# A minibinder on the strands of a phage protein

Let's begin with the surface we want to cover. Our target is a phage protein, and the site is mostly beta strand, with hydrophobic side chains among polar and charged ones. The structures and binding effects we discuss all come from computation, and none is an experimental measurement.

The target sequence: MAKVKVEKKMNLLELIDWAWKNGVKEKAFYSNIDGGSVYFDMVQTVSVEHSIGKDETFTVEVEEELTEGTKISEMLEIFQDNNGTQWFGDSIEQVKDDFSREFWLKDGDTMTLIWKDGELVGDE

The starting binder, 67 residues long: MVRILVIGTITNENGETTTFTIIIEDDDQSIALALVFELILVFFDDDDDDDDDDRRRRRIRIIRLPN

Predicted complex (target, then binder):
């Protein structure tokens, strides 16, 4: 299965949950609004520097195995008649139909083709 | 070289329709489509009223022109 790098915005609770589940060690994460930081040490102990509000977010680059069930923050669908629709936070399996032709993942300033003609790009 | 023709129609609350046509050209389809994605966001940046039914009123046609 192909993997894709996606950026996700996480609040403090989401960041800690993700980091512990993914074995993050010796790494710092910095709040998107200049101020707070979160550090995970080599034994996965978490420490927080400065106050972090409940609405503060951290941008985390995550490698995910792409499936049709993977929820994608920004996605473009192109139908067989060349009409297009933007999807936010949906998965391919939720939105596809018999007229779906292509799904593109938005990754910053570029789009990556991830599904075409009924199949994920890069499947065996 | 990729040329993408974006044709859109926006209908306001009064039933008034505006049509726009924009051509985006780039050597790289990935970059061109990202620009189209951002362009669609700009034209349809409507914070309060959108649901699934309003999406159908914003008919966007993305036509990849042959070289």
């Amino acid at each position: 299965m192909a993997k894709v790098k996606v950026e996700k915005k996480m609040n403090l609770l989401e960041l800690i949950d993700w980091a512990w589940k993914n074995g993050v060690k010796e790494k710092a994460f910095y709040s998107n609004i200049d101020g707070g930081s979160v550090y995970f040490d080599m034994v996965q102990t978490v420490s927080v520097e400065h106050s972090i509000g409940k609405d503060e977010t951290f941008t985390v680059e995550v490698e995910e195995e792409l499936t049709e069930g993977t929820k994608i923050s920004e996605m473009l669908e192109i139908f067989q008649d060349n009409n297009g629709t933007q999807w936010f936070g949906d998965s391919i399996e939720q939105v596809k139909d018999d007229f779906s032709r292509e799904f593109w993942l938005k990754d910053g300033d570029t789009m990556t083709l991830i599904w075409k003609d009924g199949e994920l790009v890069g499947d065996e | 070289m990729v040329r993408i023709l974006v044709i859109g129609t926006i209908t306001n609350e009064n039933g008034e329709t505006t049509t726009f046509t924009i051509i985006i050209e780039d050597d790289d389809q990935s970059i061109a489509l990202a620009l189209v994605f951002e362009l669609i966001l700009v034209f349809f940046d409507d914070d309060d009223d959108d649901d699934d039914d309003d999406r159908r009123r914003r008919r966007i046609r993305i036509i990849r022109l042959p070289n």

The binder lays its first helix across this site. Its Leu33 rests on target Trp104 and Met111, its Phe37 sits among target residues including Leu76, Gln86 and Met111, and its Glu38 pairs with target Lys106. Alongside, the binder's third strand makes backbone hydrogen bonds to target Asn82 and Gly84.

Each variant is made from the best design so far, which we call the parent sequence.

## The helix face and its rim

Against the parent sequence, L33M with L41T likely wins on predicted binding, and we carry both forward. Binder Met33 keeps leucine's partners, target Trp104 and Met111. Binder Thr41 trades packing against target Phe88 for a hydrogen bond to Gln86, while binder Ala34 loses touch with target Met111. A flexible methionine may fit better, or the new hydrogen bond may help; we cannot separate the two.

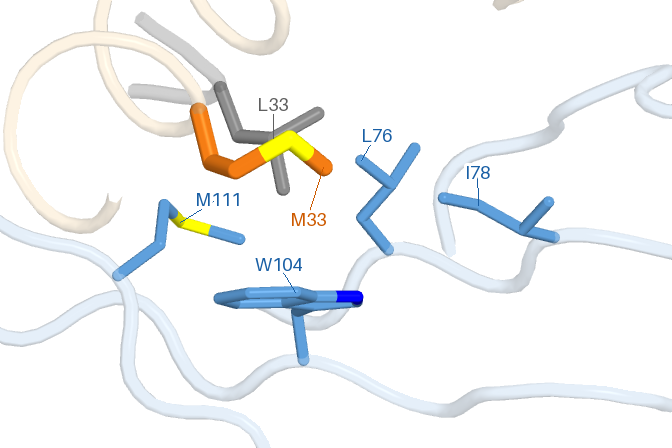
L33M beside target Trp104 and Met111, with the old side chain gray, the new one orange and target residues blue. The close-ups each come from a single predicted structure, whose polar contacts are dashed; the discussion ignores those that don't recur across predictions.

The predicted affinity of the M33S and I40V variant comes out far behind, so the parent sequence stays. Binder Met33 lay against target Trp104 and Met111, and binder Ile40 against target Gln86, but now the binder cannot be placed reliably. Small, polar serine plausibly leaves a hydrophobic patch uncovered, though valine may contribute.

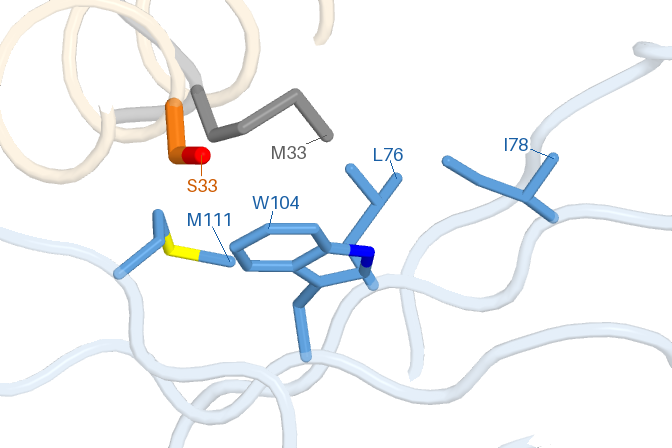
M33S laid onto the earlier pose, near target Trp104 and Met111.

Next is the binder carrying S30G and I31K, which is expected to roughly match the parent sequence in binding. We keep neither. Binder Gly30 retains the backbone pairing with target Met111 but lacks serine's additional hydrogen bond. Binder residue 31 only grazes target Asp109 and Thr110, before and after, so lysine's charge seems to find little use.

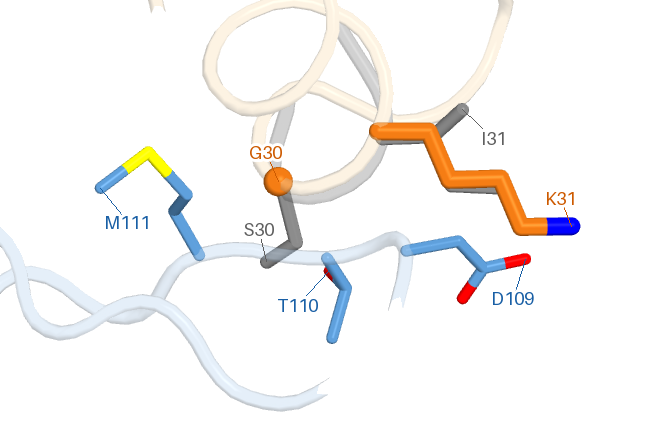
S30G and I31K beside target Asp109, Thr110 and Met111.

## The paired strand

Computationally, the binder carrying R61Y and I63Q binds comparably to the parent sequence, which stays. Binder Arg61 gave a hydrogen bond to the backbone of target Asp81; tyrosine leans on target Asn82 instead, perhaps an even trade. Binder residue 63 just brushes Asn82 in either form.

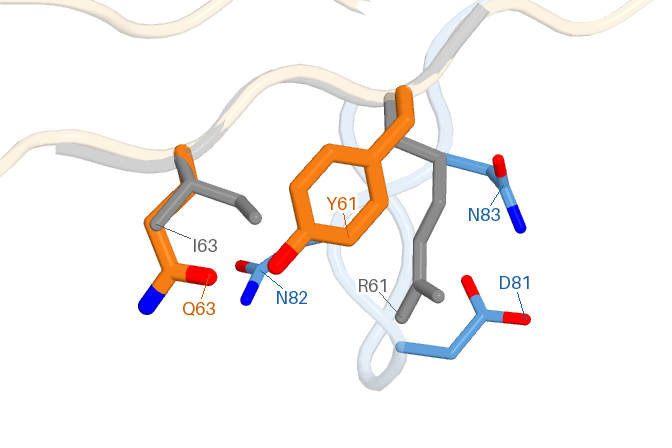
R61Y and I63Q beside target Asp81, Asn82 and Asn83.

Against the parent sequence, L35K with R61K likely wins on modelled binding, and both are kept. Binder Lys61 preserves the bond to the backbone of target Asp81, adds a salt bridge to that residue and lies against target Asn83. Binder residue 35, on the helix, has no lasting target contact either way, so Lys61 is the likelier contributor, although it is not tested alone. Meanwhile, binder Arg64 comes near the like charge of target Arg101.

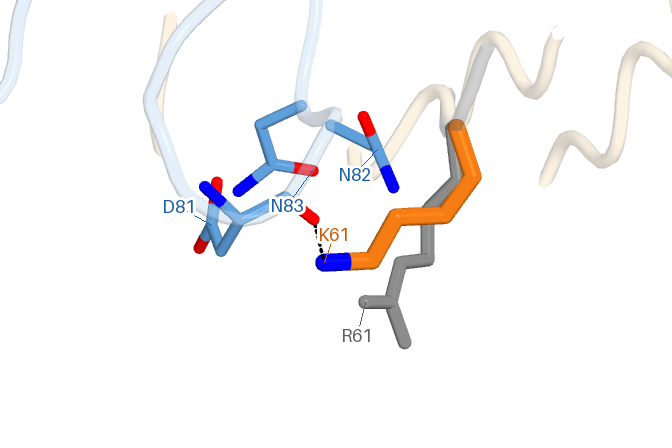
R61K beside target Asp81, Asn82 and Asn83.

## The centre of the helix

The computed affinity of the F37H variant comes out far behind the parent sequence, and we drop it. Binder Phe37 touched target Glu74, Met75, Leu76, Gln86, Phe88, Lys106 and Met111. With histidine the binder sits differently, placing this residue against target Leu12, Leu13 and Lys54. The smaller, more polar ring presumably anchors the original site poorly.

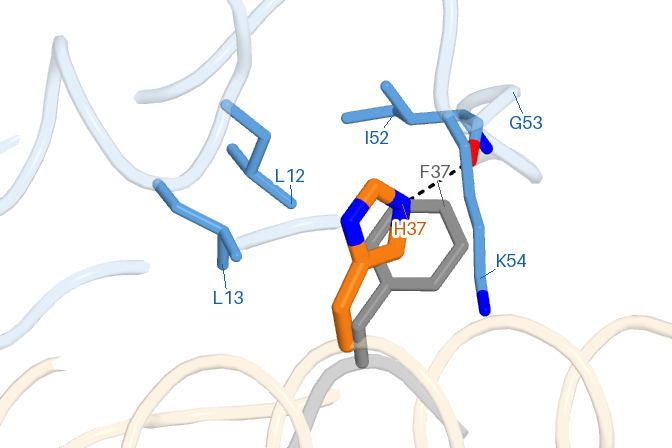
F37H near target Leu12, Leu13, Ile52 and Lys54, with the old binder laid onto the new pose.

Now take the binder carrying F37Y, E38R, I40E and R55G, which is predicted to bind far less well than the parent sequence. None is kept, and no dependable pose emerges. E38R turns the salt-bridge partner of target Lys106 into a like charge, and I40E puts an acid where isoleucine met target Gln86. R55G removes a binder loop side chain that paired with target Glu77 and Asp97, while F37Y adds a hydroxyl to the central ring. We cannot apportion the loss among them.

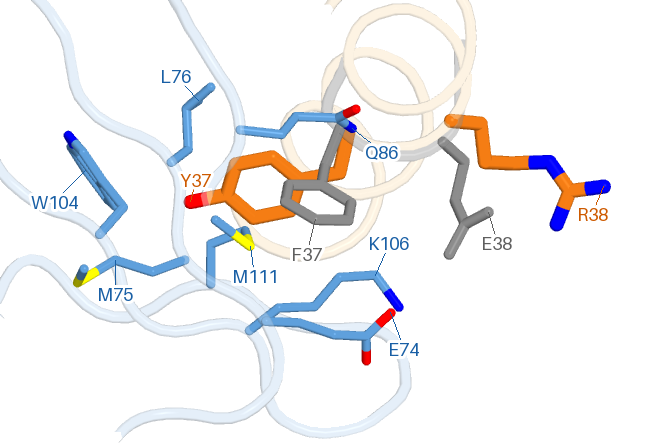
F37Y and E38R laid onto the earlier pose, near target Glu74, Leu76 and Lys106.

Computationally, the binder carrying F37L binds less favorably than the parent sequence, so we set it aside. Leucine keeps much of phenylalanine's packing but loses target Met75 and Phe88, along with the backbone hydrogen bond to target Gln86. Binder Glu38 also loses its salt bridge to target Lys106. A smaller hydrophobic side chain apparently holds the site but seats the helix less well.

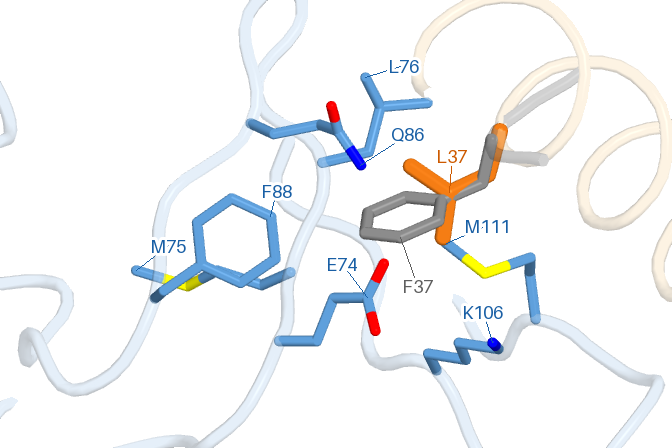
F37L among target Met75, Leu76, Gln86, Phe88 and Lys106.

Against the parent sequence, F37Y likely wins on predicted binding, and it is carried forward. Binder Tyr37 forms a hydrogen bond to target Glu74, still packs against Leu76, Gln86, Lys106 and Met111, and keeps its backbone bond to Gln86. It too gives up target Met75 and Phe88, so those contacts seem dispensable. The gain probably comes from keeping a large ring while offering the nearby acid a hydroxyl. Notice that the earlier combination hid this benefit.

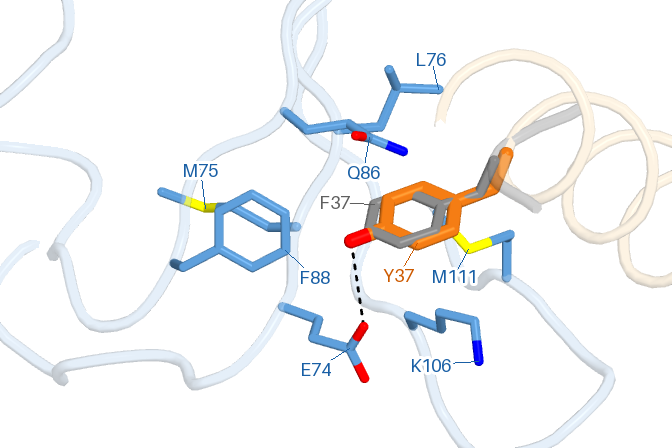
F37Y among target Glu74, Leu76, Gln86, Lys106 and Met111.

The modelled affinity of the Y37N and I60L variant comes out far behind, leaving the parent sequence in place. The binder finds no convincing position. Its residue 60 paired with target Gly84 through the backbone, which leucine could in principle still do. Suspicion therefore falls on binder Asn37, which can form hydrogen bonds but lacks the ring's broad packing surface.

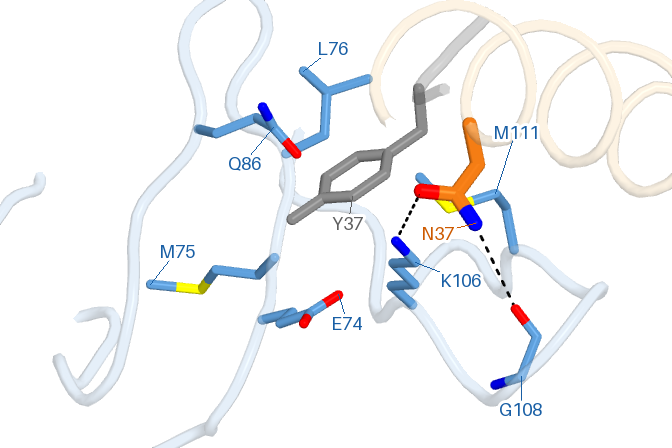
Y37N laid onto the earlier pose, near target Glu74, Leu76 and Gln86.

## The flanks of the helix

Here is the binder carrying I31E and M33L, which is expected to fall far short of the parent sequence in binding. Neither is kept. The pose changes: binder residue 33 leaves target Trp104 and Met111 for Ile16, Asp17 and Trp20, and binder Glu31 has no stable partner. Leucine occupied the original site in the starting design, so we might suspect repulsion between Glu31 and target Asp109.

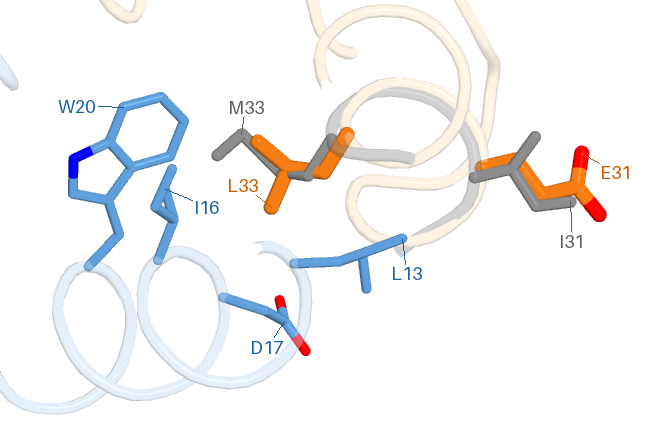
M33L and I31E with target Ile16, Asp17 and Trp20, the old binder laid onto the new pose.

Computationally, the binder carrying I31Q and I40T binds less favorably than the parent sequence, which we retain. Binder residue 31 still skims target Asp109 and Thr110, and residue 40 still rests on target Gln86. The contacts do not explain this loss, though both replacements make the helix more polar.

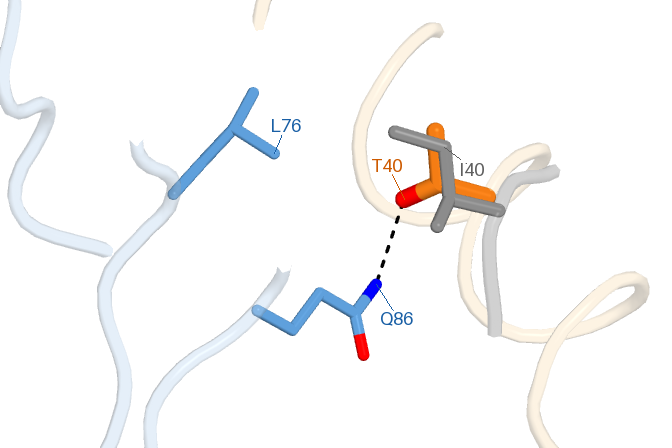
I40T beside target Leu76 and Gln86.

Against the parent sequence, M33F with R64V likely ties on predicted binding, and neither is adopted. Binder Phe33 covers target Trp104 and Met111 as methionine did, suggesting room for different bulky hydrophobic groups. On the strand, binder Val64 gives up a salt bridge to target Glu102 but escapes the like charge of Arg101; those effects may cancel.

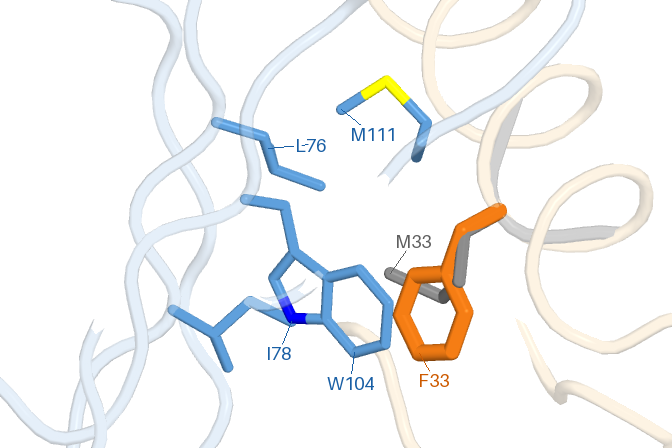
M33F beside target Trp104 and Met111.

The computed affinity of the S30F and I40Q variant comes out far behind the parent sequence, and we discard it. There is no trustworthy pose to inspect. Binder Ser30 sat against the backbone of target Met111, where a phenyl ring may not fit. The more polar glutamine at binder position 40 could also disturb packing against target Gln86.

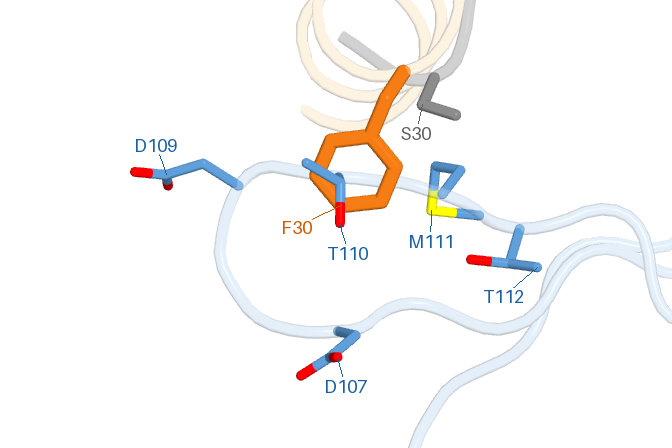
S30F laid onto the earlier pose, near target Asp109, Thr110 and Met111.

## The periphery and the strand edge

Consider the binder carrying D51G, which is predicted to bind about as well as the parent sequence and is not adopted. Residue 51 lies in the binder's second helix and makes no persistent target contact as aspartate or glycine, consistent with a neutral result.

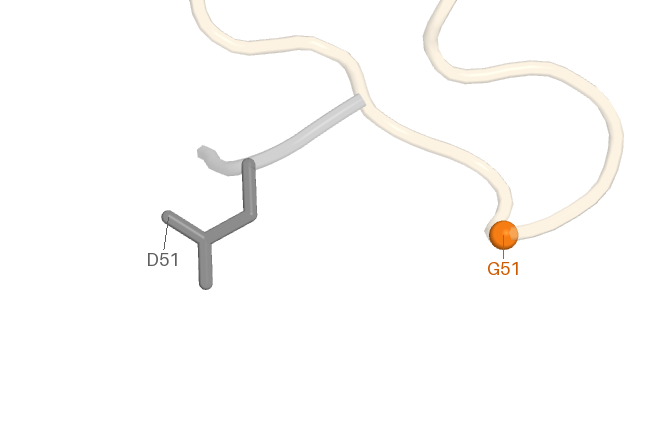
D51G with the old binder laid onto the new pose and no target residue close enough to draw.

Computationally, the binder carrying I40V, D51G, I60V and R64Q binds more favorably than the parent sequence, and all four are kept. Binder Val40 still meets target Gln86, and binder Gly51 remains without a partner. Binder Val60 keeps its backbone bond to target Gly84 and now packs there too. Binder Gln64 loses both the attraction to target Glu102 and the proximity to Arg101. Closer strand packing or relief of repulsion could help, but no replacement earns the credit alone. Valine's presence at position 40 also points toward serine as the problem in the earlier M33S and I40V pair.

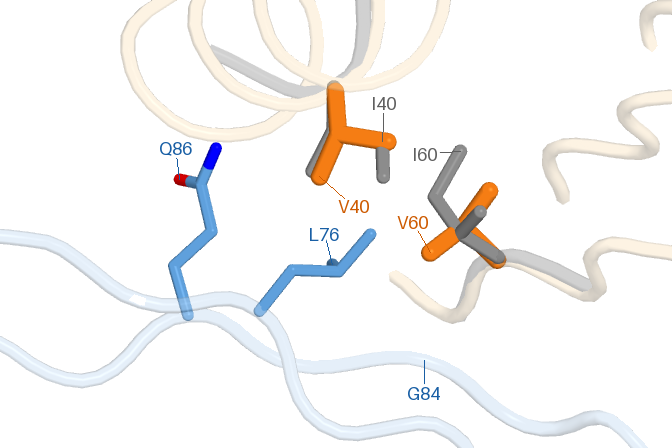
I60V and I40V beside target Leu76, Gly84 and Gln86.

## The whole interface

That variant is our best overall, with predicted binding far better than the start. It carries L33M, L35K, F37Y, I40V, L41T, D51G, I60V, R61K and R64Q.

Its sequence: MVRILVIGTITNENGETTTFTIIIEDDDQSIAMAKVYELVTVFFDDDDDDGDDDRRRRRVKIIQLPN

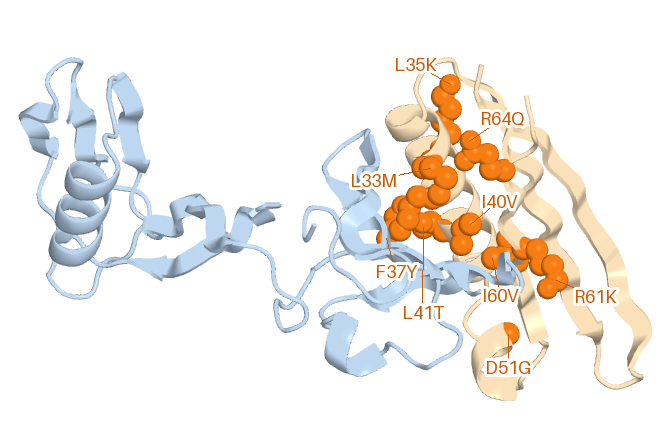
The final complex, with the target pale blue, the binder pale orange and side chains that differ from the start as orange spheres.

So what does this target want? The predictions favor a helix anchored by a large aromatic ring at binder position 37, preferably tyrosine, which can reach target Glu74. They favor a bulky hydrophobic side chain, such as methionine, at position 33 over target Trp104 and Met111. Around these, the best design keeps a small residue at 30, an acid at 38 facing target Lys106, and valine at 40 and threonine at 41 against target Gln86. Its strand pairs with the target backbone through positions 60 and 62, with lysine at 61 beside target Asp81.

The predictions most clearly disfavor smaller side chains at binder position 37. With less certainty, because these replacements come in combinations, they also argue against bulk at 30, an acid at 31, a small polar residue at 33, a positive charge at 38 and polar side chains at 40.